Biochemist: How does a binder grip a mostly helical surface where small alanines lie among a proline, a few larger aliphatic groups and scattered charges? That is the problem at this site on ribose 1,5-bisphosphate phosphokinase PhnN.

The target is: MKNGRLIAVVGPSGVGKDSVMEGLAAADPSLHLVRRTITRAPELGGEDYDAVSVAEFEDMAARGNFAVHWGAHDLQYGIPVSIQTVLAGGQDCLANFSRTALAAGDAAFAHFCVLNITARPETLAARLAARGRESDAQIAKRLAQASKPLPSELKVMTVSNDGALDATIAQALSLLQSVRA

The starting minibinder is: QLDFDASYFDDFVADMFANFRSPREFAAYLARRVGELLRRQGMSDEDRARIGERVGRIFLLVFEQRLEAERRRQ

Here is the predicted structure of the unmutated complex.
Amino acid sequence: MKNGRLIAVVGPSGVGKDSVMEGLAAADPSLHLVRRTITRAPELGGEDYDAVSVAEFEDMAARGNFAVHWGAHDLQYGIPVSIQTVLAGGQDCLANFSRTALAAGDAAFAHFCVLNITARPETLAARLAARGRESDAQIAKRLAQASKPLPSELKVMTVSNDGALDATIAQALSLLQSVRA
Amino acid sequence: QLDFDASYFDDFVADMFANFRSPREFAAYLARRVGELLRRQGMSDEDRARIGERVGRIFLLVFEQRLEAERRRQ
Repeated sequence: MKNGRLIAVVGPSGVGKDSVMEGLAAADPSLHLVRRTITRAPELGGEDYDAVSVAEFEDMAARGNFAVHWGAHDLQYGIPVSIQTVLAGGQDCLANFSRTALAAGDAAFAHFCVLNITARPETLAARLAARGRESDAQIAKRLAQASKPLPSELKVMTVSNDGALDATIAQALSLLQSVRA
Repeated sequence: QLDFDASYFDDFVADMFANFRSPREFAAYLARRVGELLRRQGMSDEDRARIGERVGRIFLLVFEQRLEAERRRQ
């Protein structure tokens, strides 16, 4: 009878969001990792998603194939409607979300909560610098920008990923399990 | 795409003003802290120095942007 939770995972680029999500699923095989649909060309490494064209995405959205979809940074993102069946079966789902999609997610899912992954600014700077894809000025601009606070009505669990990944995964798992009860 | 709580960043800047004589001194401190973190993760001396220097420059740019925004508000 108890529906599973949609656990929306948010956090800045470079925080290690994909690694934490993969670690949670490995530590608790009952968690279902949601495969998103994205209008970005397939990439090596990182999140495993269904890459589609903008035209394909728009057709899928018109047919009701997404429980939630949103746009960010000239890309479109969709959560497949099929996860409603997984949730109805009592299984918790982990889904990568943008902060801008949280209100829509809360409206779309009966049991919606947020796993907020944070890091200190110097940790993010070091990780972004190590990747080597952005200039110092681009990284500085992103760090200087304030983000909006998460809506207070949402159920939010927060963990910091400044240290060892395994420690972050253990903390996140403990939070997810304690709140489920 | 870099989302984090604005109050956390404001606390970070406040720590700079409370404990350091200048943004340059604080940036140098952050470069050293990053170097220490990366050493514990097994990164080579060359990569630690390179990344630490970049982090120092990045935070000087951050402070310049915050000071410019402050001037526009006044």

Structural biologist: Every structure and binding effect here is computed rather than measured. Swaps are always in the binder, which has 74 residues, so any higher number belongs to the target.

Biochemist: How do Y8→V, F9→M, V55→F and R57→K alter the interaction?

Structural biologist: It is predicted to be greatly diminished, so the starting design remains the current lead. There, Y8 rests against R120 and P121, F9 against L143 and A144, and V55 against A125 and A126, while R57 pairs with D136. The variant cannot be placed reliably, so crowding by the larger F55 is only a guess.

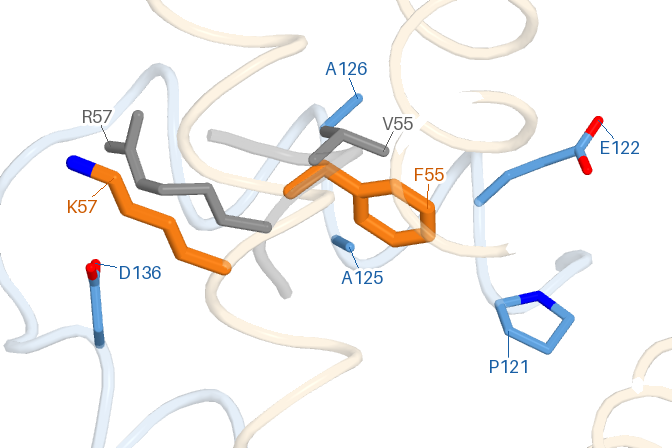
V55→F and R57→K near target A125, A126 and D136, with old side chains gray, new ones orange and target residues blue. Here and below, any dashes link polar atoms that lie close in one sampled model; only those that persist from model to model count as bonds in the text.

Biochemist: Does the variant with F12→L, I58→V and V62→I bind more tightly than the current lead?

Structural biologist: No, about as tightly in the prediction, and it is not kept. L12 only grazes P121, and I62 gives up A144, but V58 still meets D136, I139 and A140. These positions seem to tolerate modest changes that stay hydrophobic.

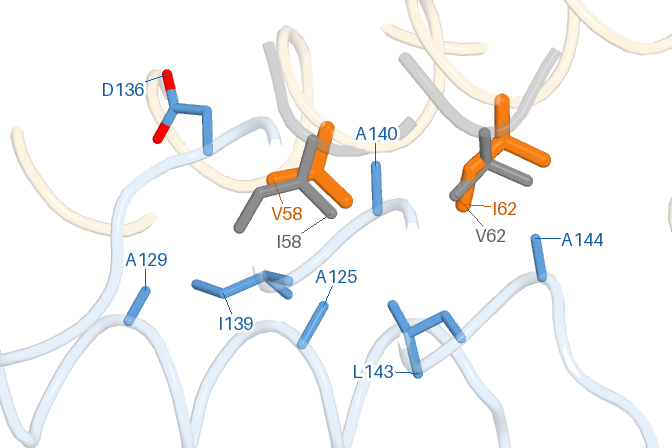
I58→V and V62→I beside target D136, I139, A140, L143 and A144.

Biochemist: Do F4→H, F12→D, F59→Q and Q65→M make a stronger binder?

Structural biologist: No, a much weaker one is predicted, with no dependable docking. In the lead, F4 contacts L143, F12 contacts P121, and F59 spans P121, E122, A125 and L143. Replacing those rings with polar groups probably strips away hydrophobic cover.

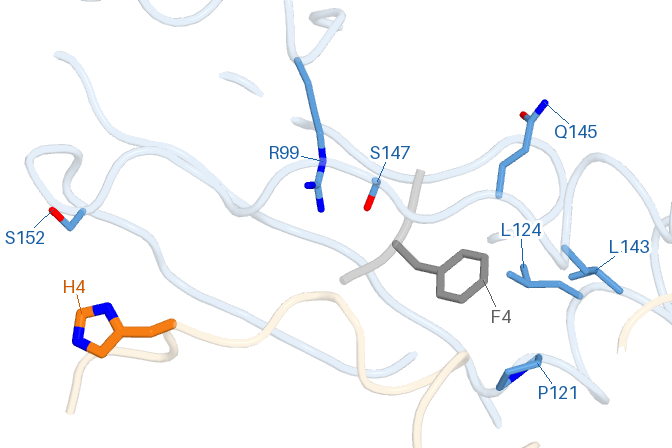
F4→H, laid onto the earlier pose, near target L143 and S147.

Biochemist: What would you expect from Q1→N, D5→F and F9→Y?

Structural biologist: Expect roughly unchanged binding, so the lead stays. The binder shifts, and F5 settles against P121 and L143, while Y9 disengages and F4 leaves L143. The new packing may simply offset what is lost.

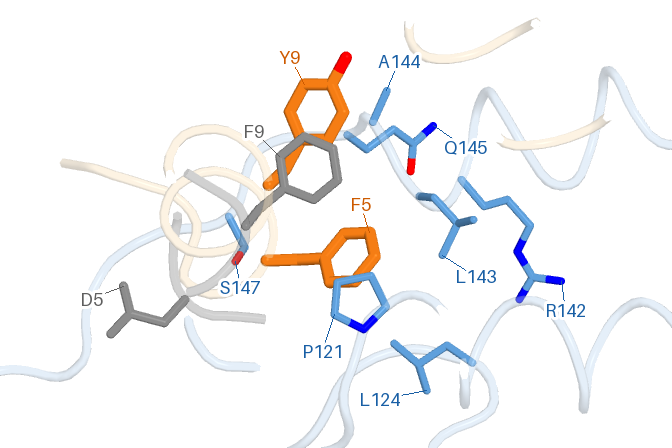
D5→F and F9→Y with target P121, L143 and A144.

Biochemist: Is binding tighter or looser with D5→E, A6→I, I58→V and F59→L?

Structural biologist: Looser, as modelled, and the variant's placement is uncertain. V58 appears in an earlier neutral round, so suspicion falls more on losing the broad F59 ring, though the loop swaps could also contribute.

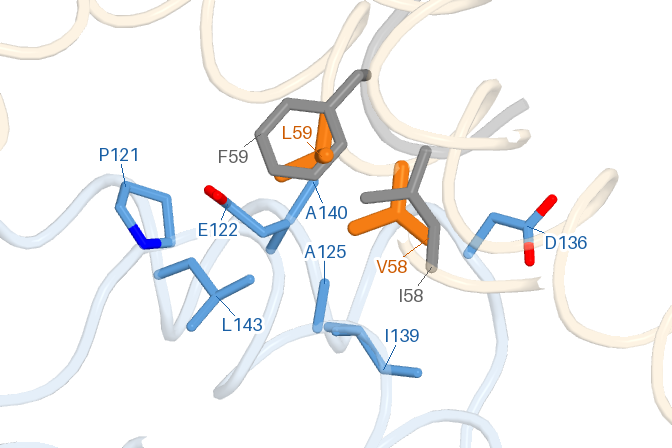
I58→V and F59→L among target P121, A125, I139 and L143.

Biochemist: What do A6→Q, S7→T and L61→I do to the interaction?

Structural biologist: The predicted interaction is enhanced, and this becomes the current lead. In the binder's opening loop, Q6 keeps the packing against A146 and adds a hydrogen bond to its backbone, which alanine's methyl cannot offer. T7 has no settled partner. On helix 3, I61 retains D136 and A140 but drops A137, R57 gains packing against D136, and V62 loses A144. The hydrogen bond is a plausible contributor, but its effect is not isolated.

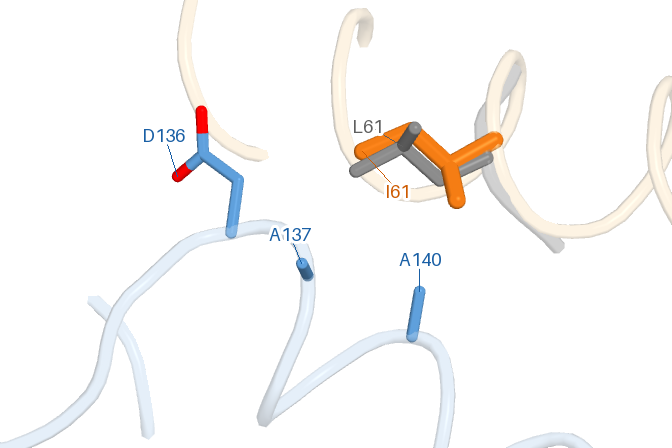
L61→I beside target D136, A137 and A140.

Biochemist: Do F4→M, L30→M, L37→M and R66→Q tighten binding over that lead?

Structural biologist: Yes, binding is computed to be tighter, and all four carry forward. On helix 2, M30 stays against E122 and M37 brushes E122, T123 and A126, while Q66 on helix 3 skims A144. Yet M4 surrenders F4's packing against target P12, P121 and L124, and its backbone hydrogen bonds to S147. The contacts do not readily explain this gain.

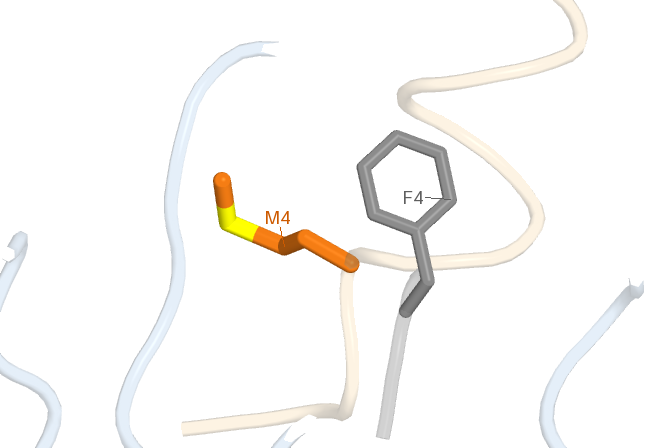
F4→M, with the old binder laid onto the new pose and no target residue close enough to draw.

Biochemist: Is the variant with Y8→N, D15→V and M43→A a stronger binder?

Structural biologist: Yes, stronger by prediction, and it takes over as the current lead. None of the replaced residues holds a steady target contact by this stage, and of the new ones only N8 reaches the target, lightly, at S147. Elsewhere, D5 gains R120, T7 gains A119 and F9 gains S147. The benefit may be indirect, through a reseated opening loop.

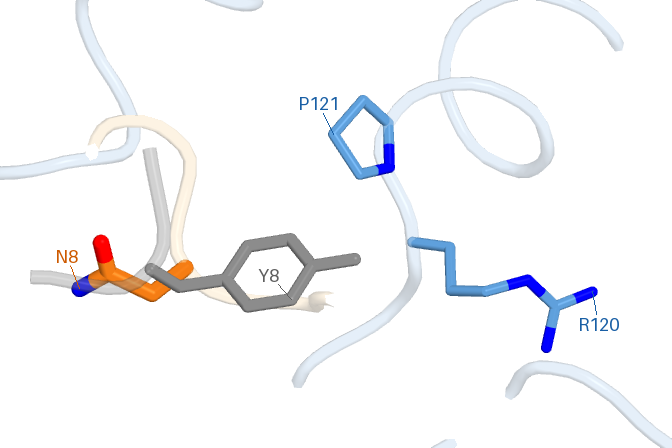
Y8→N with target R120 and P121.

Biochemist: What should I expect with Q6→R, R33→E and F59→L?

Structural biologist: Expect weaker binding, most likely. Reversing the charge at binder position 33 removes its salt bridge to E122. L59 keeps only E122, where phenylalanine also reaches P121, A125 and L143. R6 stays peripheral, and D5 loses R120. Both lost charge pairing and lost packing could matter.

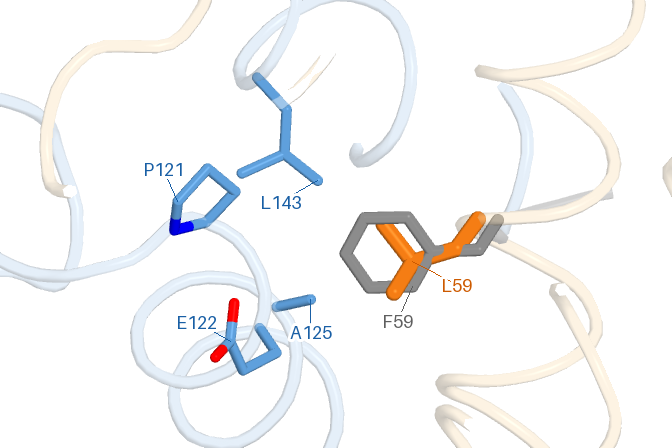
F59→L facing target P121, E122, A125 and L143.

Biochemist: Tell me whether R50→M, R54→M and F59→W bind the target more tightly or more loosely.

Structural biologist: Far more loosely, the prediction says. R54 forms a salt bridge with D136 and hydrogen bonds to the backbones of A129 and E134. Methionine can do neither and merely rests on A129. W59 keeps most of the ring's partners but loses E122, M50 sheds a faint contact, and I51 leaves A130. I suspect the missing arginine network most.

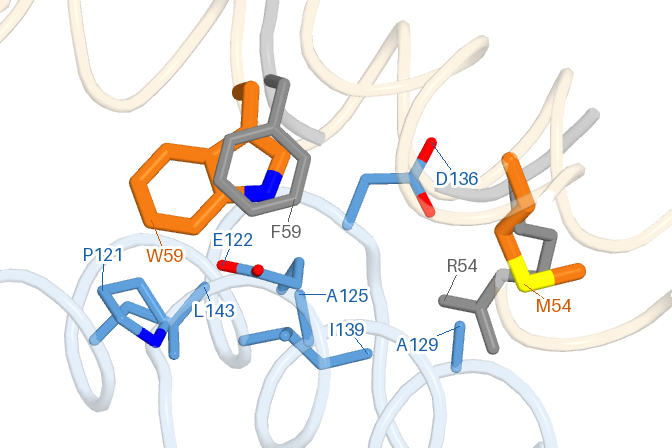
R54→M and F59→W with target P121, A125, A129, D136 and L143.

Biochemist: How does the interaction respond to M4→E, Q41→Y and I58→R?

Structural biologist: It is sharply diminished in the model, and no trustworthy pose emerges. M4 and Q41 are marginal in the lead, whereas I58 lies against D136, I139 and A140. Arginine might seem a partner for D136, but this spot probably lacks room for a long, charged side chain.

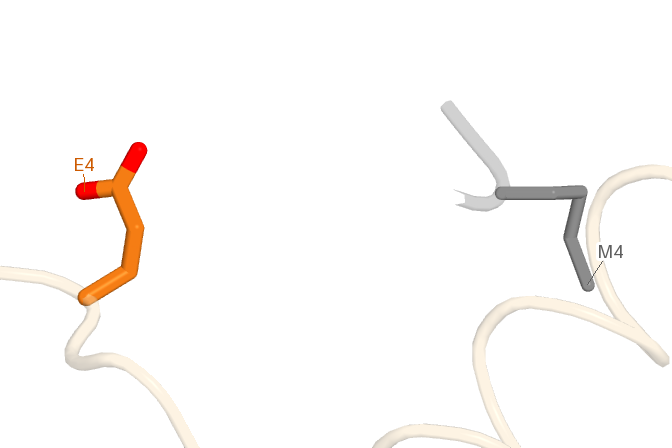
M4→E, laid onto the earlier pose, with no target residue near enough to draw.

Biochemist: Does a binder with F9→Y, D10→S and R33→K hold on more tightly than the current lead?

Structural biologist: No, less tightly, as computed. On helix 1, Y9 keeps L143, A144 and S147, and S10 still grazes S147. K33 preserves the E122 salt bridge and is no longer close to the like-charged R120. T7 loses A119, but otherwise the contacts offer little explanation.

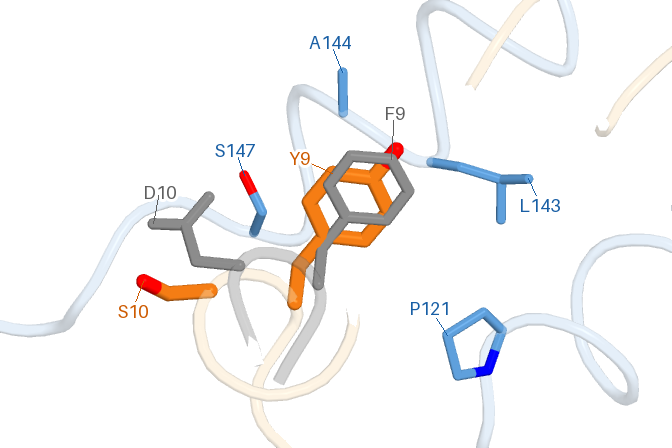
F9→Y and D10→S near target L143, A144 and S147.

Biochemist: Do R50→G, I51→M and I58→E give a stronger binder?

Structural biologist: No, it is predicted to be far weaker, without a reliable bound arrangement. In the lead, I51 covers A126 and A130, and I58 adjoins D136. Glutamate at 58 could repel that aspartate, and glycine could destabilize helix 3.

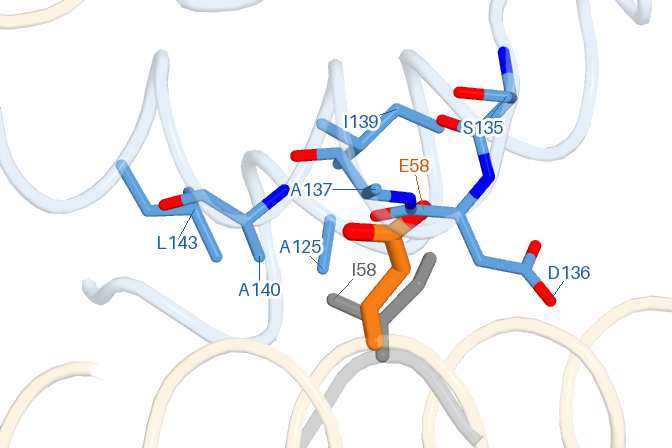
I58→E, laid onto the earlier pose, near target D136, I139 and A140.

Biochemist: What would you expect of D5→S, Q6→K, T7→Y and F17→L?

Structural biologist: Expect weaker binding, probably. T7 nestles against T118, A119 and R120, whereas the bulkier Y7 just skims P121. S5 has less contact with R120, K6 has no steady partner, and position 17 remains off the interface. R33 and F59 lose packing against E122, though M37 gains it. The loop seems to fit less well.

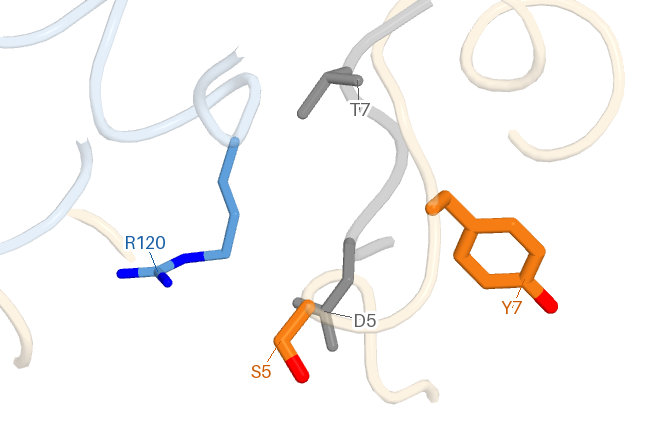
T7→Y and D5→S near target R120, with the old binder laid onto the new pose.

Biochemist: Tighter or looser with M4→V, F9→L and V34→F?

Structural biologist: Much looser, by prediction. L9 retains L143 and A144 but loses S147, and V4 stays marginal. F34 adds A126, yet its neighbors R33 and M37 lose packing against E122 and T123 respectively, and T7 loses R120. The larger ring may nudge helix 2 out of place.

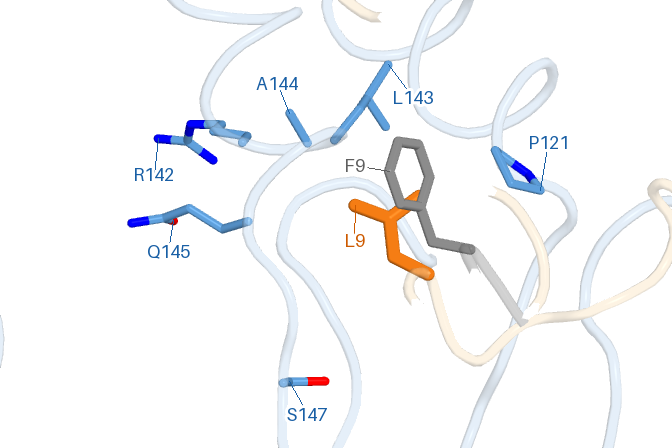
F9→L beside target L143, A144 and S147.

Biochemist: How do F12→A, R54→E and I58→V change the interaction?

Structural biologist: The modelled interaction is greatly diminished. Binder A12 cannot reach P121, and E54 trades arginine's salt bridge and hydrogen bonds for a negative charge beside D136. T7 also loses A119 and R120. V58 keeps its partners, making the other swaps likelier causes.

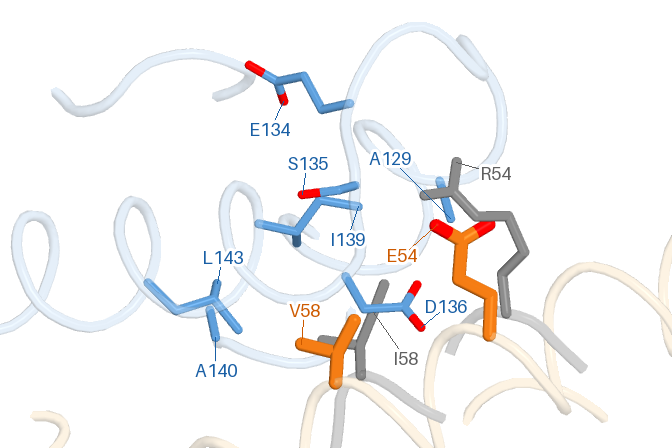
R54→E and I58→V with target A129, E134, D136, I139 and A140.

Biochemist: Which design comes out best overall?

Structural biologist: The lead from round eight, predicted to bind far better than the start and with a confidently modelled interface. It carries F4→M, A6→Q, S7→T, Y8→N, D15→V, L30→M, L37→M, M43→A, L61→I and R66→Q.

Its sequence is: QLDMDQTNFDDFVAVMFANFRSPREFAAYMARRVGEMLRRQGASDEDRARIGERVGRIFLIVFEQQLEAERRRQ

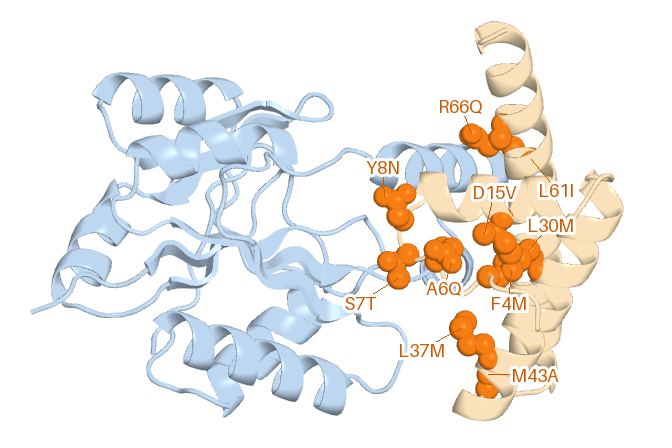
The whole final complex, with the target pale blue, the binder pale orange and side chains that differ from the start as orange spheres.

Biochemist: So what does this target want from a binder?

Structural biologist: The swaps come in groups, so individual preferences are inferences. The predictions favor an aliphatic face on helix 3, with I51, V55, I58, I61 and V62 covering the target's alanine-rich helices. They favor phenylalanine at 59, spanning P121 and L143, supported by F9 and F12. Around that patch, they favor R54 and R57 pairing with D136, R54 also bonding to the target backbone, and R33 pairing with E122. M30, V34 and M37 pack along E122 and T123, and the compact loop residues D5 and T7 lie by R120.

Modest hydrophobic changes at 12, 58 and 62 appear tolerable. The predictions argue against charge at 58, losing arginine at 54, an acid at 33, replacing F59, and large rings at 7, 34 or 55.